# Reading a nanobody interface on DOPA 4,5-dioxygenase

The surface covered here is a patch of β-strands, edged by loops and helices, on DOPA 4,5-dioxygenase from Babjeviella inositovora. It mixes acidic, basic and nonpolar side chains, and the binder is a 120-residue nanobody. Nothing here is measured in the lab: the structures are predicted, and every effect is judged by computation.

Target sequence: MSAETAHTTFFGNIEAYDVHVYYDNDNPGEKQFALDLHESFKTELADLVAKGDIRLLKFIDHSVGPHPTGMFKVDLRTTEAFVRAVPFFQISHGNLSVLIHPISDQGDLADHTKHALWLGEKQPLLLHVLK

Starting nanobody: EVQLVESGGGLVQPGGSLRLSCAASGFALRGRLVAWFRQAPGKEREFVAESNARGKINYGASVVGRFTMSRDDSKNTVYLQMNSLRAEDTAVYYCAATGSPKSKYRPGYWGQGTLVTVSS

Co-folded model of the target and the binder:
């Protein structure tokens, strides 16, 4: 790998960052906002999605794993993806809660708790499934 | 010795089909994220397809509906069936896999690539 490729990796043993954008399943306006945000992200960061630096995942309309509500997920696999995507969510998330956490070698529990960053209100994650 | 080796590239006319293979040796593909990327001369690498550790497959927007990824764990091989090929599919195609059982996303192994040329 070239020196250019070395600049695209995260510090230490962090492989990537996951972003989870939550919405209240019982609030149609909030769900529509999340759908619109998902499409806007796809459009604004299309180049990084095409390169494979970002994986934009489809909506999940129910609680899965530690996530207490519906959500969509974005995988940020390079430093460029992080630098582009995090400001997008910081400016655009409105009233939605957003979890930003690393994929580290310290385990999922640590990554979702002491390593987590939150935009908006912290959500009550179902931590017991992360053991 | 750990290797990923792509094969099956070649010259094909527009509208044609090719099937690429990526064979692993020295480690098991089972349970790893495996991906296909491509790079045309003078262009940035483009994501083509990936199979996550649980076998879910996602495709790049430019190939969805035309390309199909599959895996055969008994042969330690993944495949890319490419149908309805277009000139813009001309590229070197690379296979990549995560480098350890603990790694979720980071490619640790890359093949040398196989050239696909779509030309009339």
């Amino acid at each position: 790998m070239s020196a250019e490729t070395a600049h695209t990796t995260f510090f230490g043993n962090i492989e990537a960052y996951d972003v989870h954008v939550y919405y209240d399943n019982d609030n149609p306006g909030e769900k529509q906002f999340a759908l619109d945000l998902h499409e806007s992200f796809k459009t604004e960061l299309a180049d990084l999605v095409a390169k494979g630096d970002i994986r934009l995942l489809k909506f999940i309309d129910h609680s899965v794993g530690p996530h207490p509500t519906g959500m969509f997920k974005v995988d940020l696999r390079t430093t460029e993806a992080f630098v582009r995507a995090v400001p997008f969510f910081q400016i655009s998330h409105g009233n939605l809660s957003v979890l930003i956490h690393p994929i580290s070698d310290q385990g999922d529990l640590a990554d979702h708790t002491k390593h987590a960053l939150w935009l908006g209100e912290k959500q009550p994650l179902l931590l017991h499934v992360l053991k | 010795e750990v290797q990923l080796v792509e094969s099956g590239g070649g010259l094909v006319q527009p509208g044609g089909s090719l099937r690429l293979s990526c064979a692993a040796s020295g480690f098991a593909l089972r349970g790893r994220l495996v991906a296909w990327f491509r790079q045309a001369p003078g262009k940035e690498r483009e994501f083509v397809a990936e199979s996550n550790a649980r076998g879910k497959i996602n495709y790049g927007a430019s190939v969805v509906g035309r390309f199909t990824m599959s895996r055969d764990d008994s042969k330690n091989t993944v495949y890319l069936q490419m149908n309805s090929l277009r000139a813009e599919d001309t590229a070197v195609y690379y296979c990549a896999a995560t480098g350890s059982p603990k790694s979720k996303y980071r490619p640790g192994y890359w093949g040398q690539g196989t050239l696909v040329t779509v030309s009339s």

Residues are numbered sequentially along each chain, without an antibody numbering scheme. In the starting model, binder CDR3 residues 103 to 106 gather around target E15. Binder E50, in CDR2, pairs with target R55 and R77, while the framework's E44 and F47 meet target A50, K51 and G52.

All substitutions are in the binder. Each mutant is built on and compared with the baseline, the best design up to that point.

## CDR3 and CDR1 over the target's strands

What does L33M+Y105S do? Predicted affinity decreases sharply, and the model cannot place the binder with confidence. In the baseline, Y105 rests against target A16, D75, R77 and I103, hydrogen bonds to D75, and reaches target E15 through a backbone hydrogen bond. L33, in CDR1, only grazes target R77. Losing the broad ring to a small serine is the likelier cause, though the two substitutions are not separated.

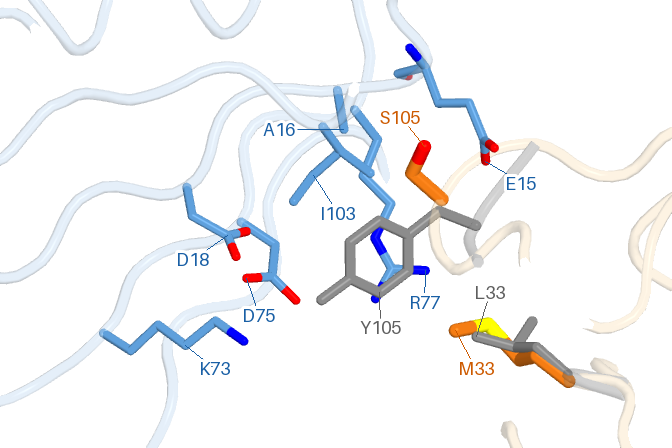
L33M+Y105S is laid onto the baseline pose near target E15, A16, D75, R77 and I103, with old side chains gray, new ones orange and target residues blue. These views use one predicted model apiece and draw its polar contacts as dashes; some don't hold up in repeat predictions, and the text doesn't count them.

How does Y105W compare? It underperforms in silico. Tryptophan keeps the backbone bond to target E15 and the packing on A16, R77 and I103, but loses both contacts with D75. Elsewhere, binder R106 loses its backbone bond to E15, and binder E50 stops packing on target R55. The larger ring, which lacks a hydroxyl, probably fits less well and shifts its neighbors.

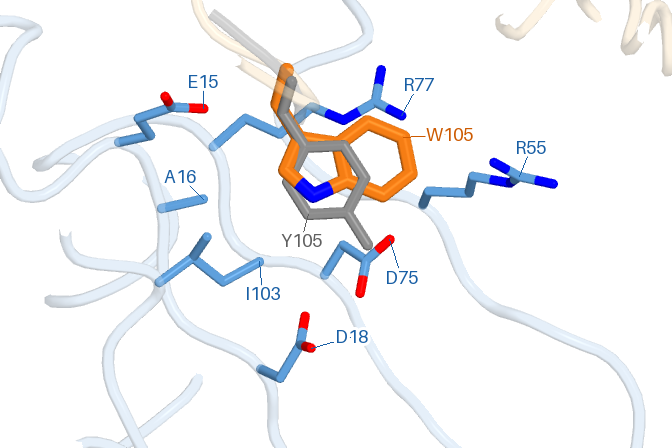
Y105W is shown with target E15, A16, D75, R77 and I103.

What happens with L33R+Y105T? Predicted affinity falls steeply, and no reliable complex emerges. Threonine is too short to span the surface that tyrosine covers, and arginine at 33 would bring a positive charge toward target R77. Either could contribute, and the baseline stays as it is.

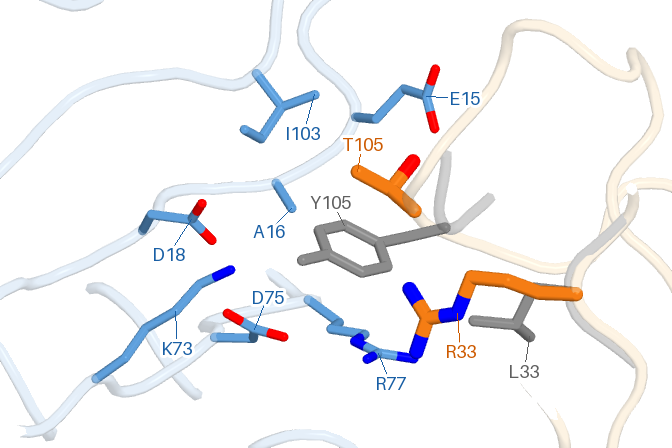
L33R+Y105T is overlaid on the baseline pose beside target A16, D75, R77 and I103.

What is the effect of S103F? Predicted affinity increases, and this mutant becomes the baseline. Serine hydrogen bonds to target E15, whereas phenylalanine packs against it. Glutamate has a nonpolar stretch beneath its charged tip, and covering that may be worth more than an exposed hydrogen bond. In this new baseline, binder K104 and Y105 also make polar contacts with target D18.

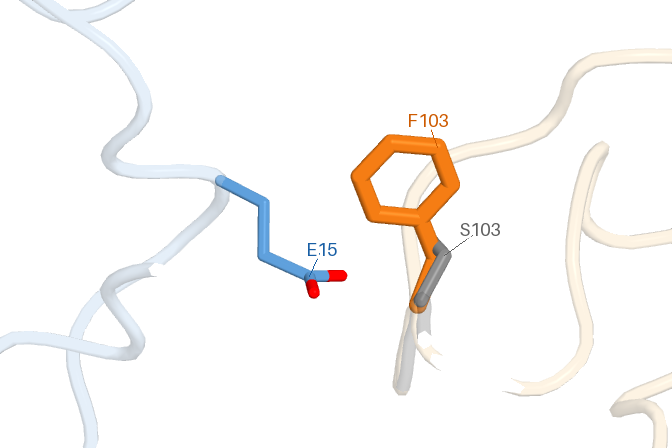
S103F is shown next to target E15.

How does Y105D+R106Y fare? It underperforms by a wide margin in silico, leaving the binder's position uncertain. Aspartate removes the ring at 105 and would put a negative charge near target D18 and D75. Baseline R106 packs on target E15, makes a backbone hydrogen bond to it, and also bonds to the backbone of target I14. Tyrosine is unlikely to reproduce that polar reach, but the loss cannot be assigned to one position.

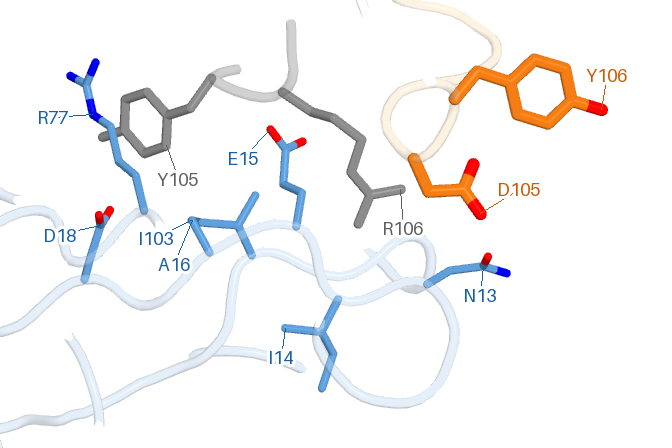
Y105D+R106Y is placed on the baseline pose near target I14, E15, A16 and D18.

What does L33W do? Predicted affinity is essentially unchanged, so the baseline keeps leucine. Tryptophan, like leucine, only brushes target R77. Binder N58 gains packing on target R55, while Y105 loses its hydrogen bond to D75 and K104 moves away from target K73. Position 33 appears peripheral, with room for a bulky side chain.

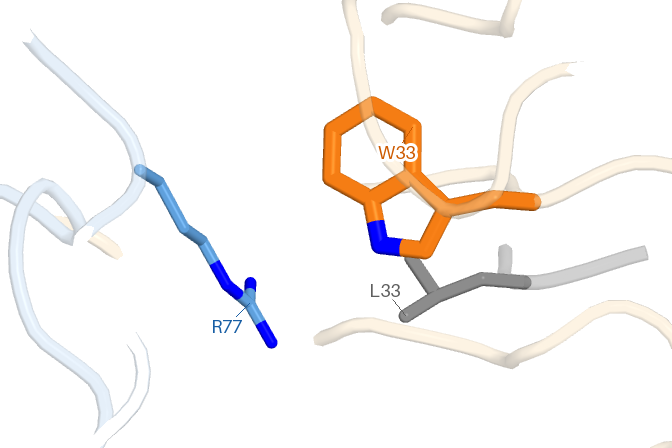
L33W is shown with target R77.

## The CDR3 stretch along target E15

What follows from K104Q? Predicted affinity decreases. Baseline K104 forms a salt bridge with target D18 and packs on target I103, although it lies near the like charge of target K73. Glutamine escapes that repulsion but keeps only the backbone bond to target E15, and binder R45 loses a hydrogen bond to the backbone of target K51. A long, positive side chain seems to earn more here than it costs.

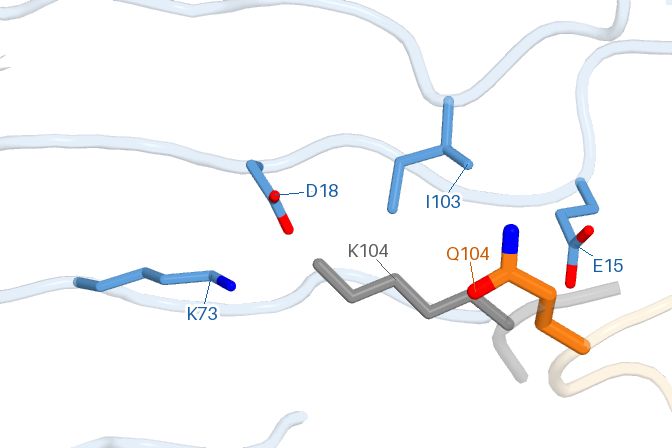
K104Q is shown among target E15, D18, K73 and I103.

And K104E+R106Y? This mutant badly underperforms in silico and yields no trustworthy docking. It removes two positive charges from a loop facing target E15 and D18, and adds a negative one. Electrostatic mismatch is a reasonable inference, along with loss of the R106 bond to the target I14 backbone.

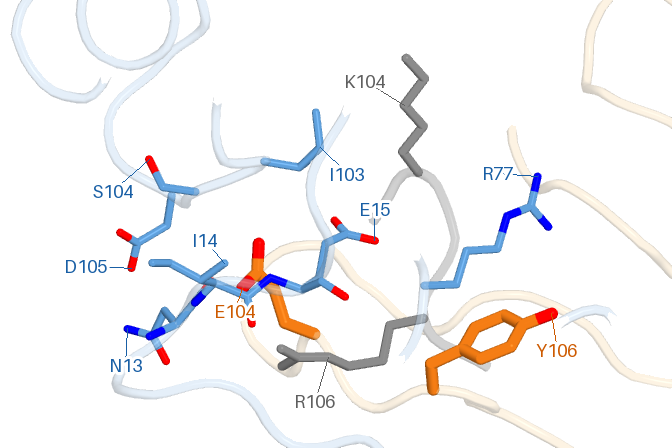
K104E+R106Y is superposed on the baseline pose near target I14, E15 and I103.

What comes of F103E+R106S? There is a large decrease in predicted affinity, with no dependable binding arrangement. Both original side chains pack on target E15. Glutamate would set like charges together, and serine would leave most of arginine's space empty, so each is a plausible liability.

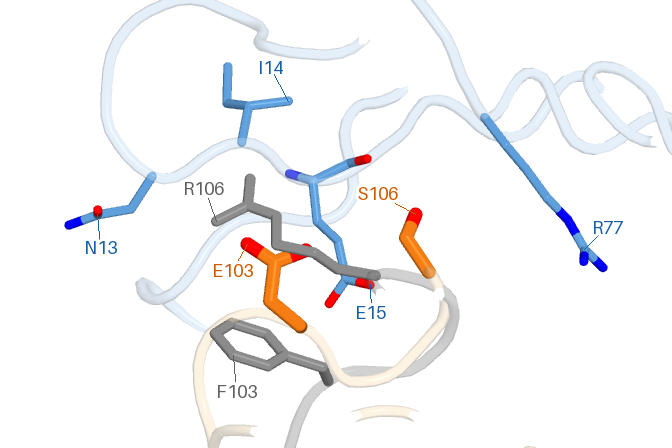
F103E+R106S is laid onto the baseline pose beside target I14 and E15.

How does K102Y+F103I perform? Predicted affinity drops heavily, and the placement of the binder is unresolved. Baseline K102 has only a glancing contact with target E15, while F103 packs against it. Branched isoleucine may suit the loop poorly, or the lysine's charge may help from a distance. The contacts do not settle which.

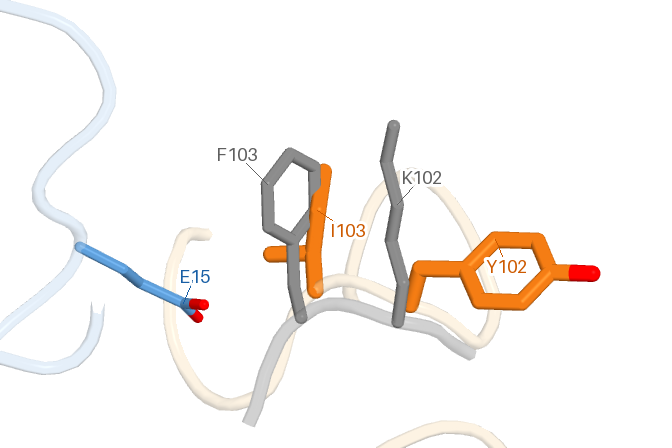
K102Y+F103I is shown with target E15.

## CDR2 and the target's arginines

What does E50D do? It underperforms severely in silico, and the model no longer finds a convincing complex. Binder E50 forms salt bridges with both target R55 and R77. Aspartate retains the charge but is one methylene shorter. Since this is the only substitution, the result suggests that the carboxylate needs glutamate's reach to engage the two arginines.

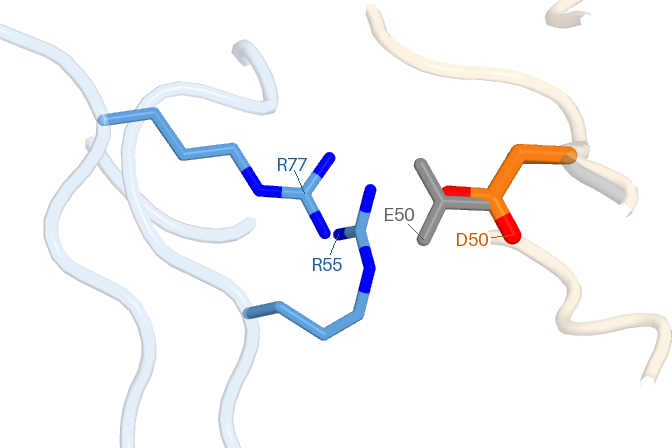
E50D is overlaid on the baseline pose with target R55 and R77.

What about N58L+R106S? Predicted affinity decreases greatly, again without a credible docked model. N58, in CDR2, only skims target R55, whereas R106 engages target I14 and E15. Every mutant replacing R106 has fared very poorly, which points toward the arginine, but each also carries a second substitution.

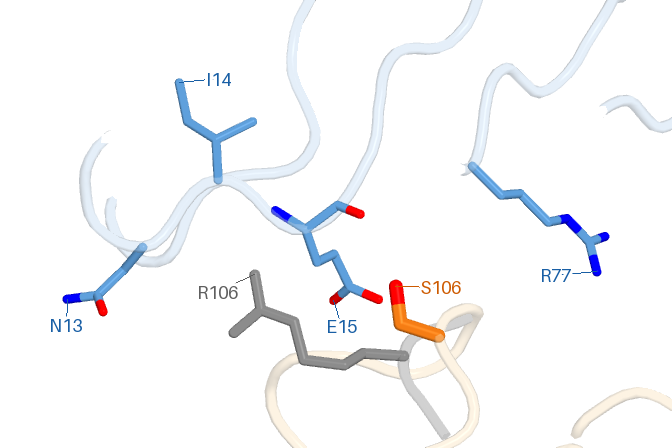
The R106S substitution is placed on the baseline pose near target N13, I14, E15 and R77.

What is the result of R54K+N58Q? It outperforms the baseline in silico, and both substitutions are carried forward. Neither arginine nor lysine at 54 has a persistent target contact. The longer glutamine at 58 still lightly meets target R55 and now also reaches L57. That extension may help, but such faint contacts do not fully explain the gain or show which substitution supplies it.

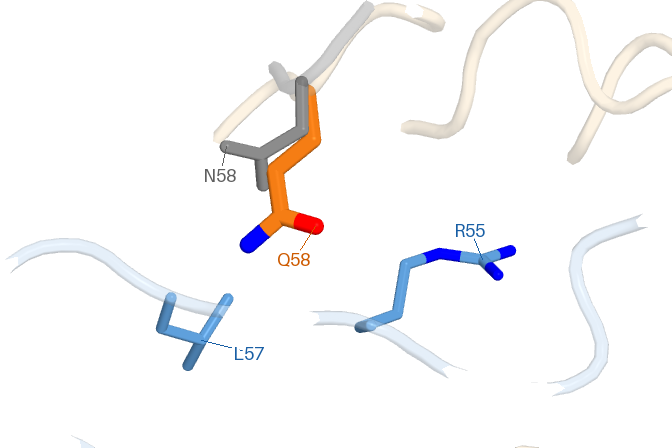
The N58Q substitution is shown with target R55 and L57.

## CDR1 and CDR3 around target R77 and I103

How does L33Y+Y105P turn out? Predicted affinity is far lower, and the model gives no assured position for the binder. Baseline Y105 packs on target A16 and R77 and hydrogen bonds to D75 and, through the backbone, E15. Proline removes the aromatic ring and the backbone NH, and constrains the loop. Because position 33 tolerates tryptophan, proline is the stronger suspect.

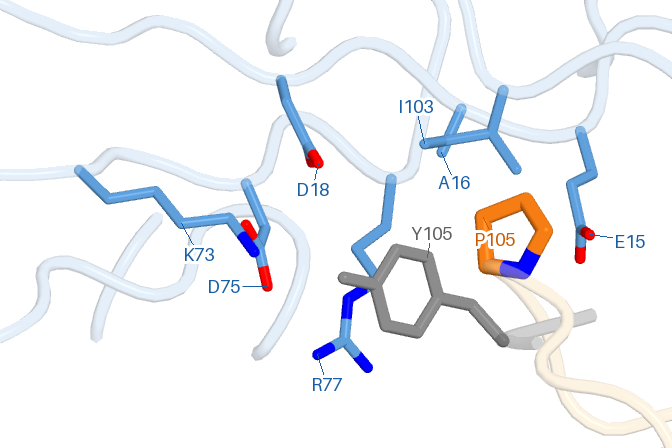
L33Y+Y105P is represented by Y105P on the baseline pose, near target E15, A16, D75 and R77.

What does K104R+P107L do? Predicted affinity increases, and both substitutions enter the baseline. By this stage, K104 has its backbone bond to target E15 and sits near target K73, without its earlier D18 bridge or I103 packing. Arginine keeps the backbone bond, loses the close approach to K73, packs on target I103 and forms a salt bridge with target D108. Its greater reach plausibly helps. Position 107 makes no lasting target contact before or after, but replacing proline could alter the loop, so the credit remains unassigned.

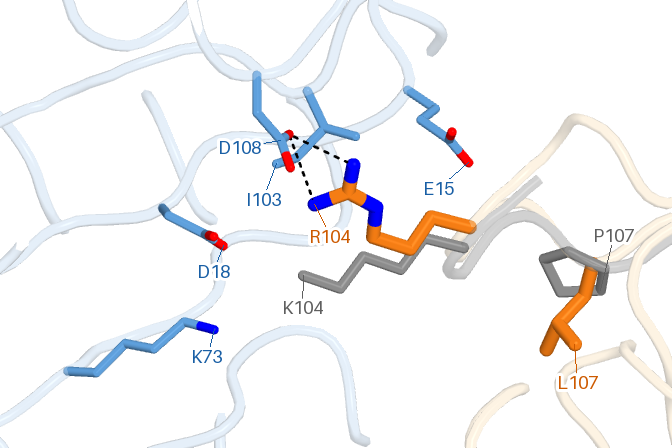
K104R+P107L is shown with target E15, D18, K73, I103 and D108.

## The resulting complex

The best design overall is R54K+N58Q+S103F+K104R+P107L. It far outperforms the starting nanobody in silico, although its predicted interface is only moderately confident.

Final nanobody: EVQLVESGGGLVQPGGSLRLSCAASGFALRGRLVAWFRQAPGKEREFVAESNAKGKIQYGASVVGRFTMSRDDSKNTVYLQMNSLRAEDTAVYYCAATGSPKFRYRLGYWGQGTLVTVSS

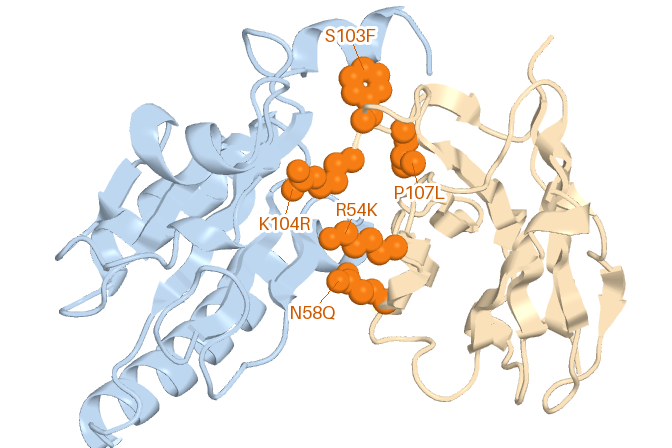
The whole final complex has the target in pale blue, the binder in pale orange and side chains that differ from the start as orange spheres.

## What this target wants from a binder

The predictions favor a CDR3 that follows target E15, with backbone hydrogen bonds from binder positions 104 to 106. Phenylalanine at 103 packs on E15, and a long, positive side chain at 104 can cover target I103 and pair with a nearby aspartate. Tyrosine is preferred at 105, against target A16, R77 and I103. Its D75 hydrogen bond is absent from the final model, so the ring's fit may matter more. Arginine at 106 is worth retaining, though it is never varied alone.

Outside CDR3, the models favor glutamate at binder position 50, bridging target R55 and R77. Glutamine at 58 packs on target L57 in the final design, while position 33 tolerates extra bulk. Binder framework residues E44 and F47 maintain contacts with target K51, A50 and G52, but are untested.

The computed results argue against shortening E50, neutralizing position 104 or enlarging Y105 to tryptophan. On the less direct evidence of paired substitutions, they also discourage small residues or proline at 105, replacing R106, and acidic side chains at 103 to 105.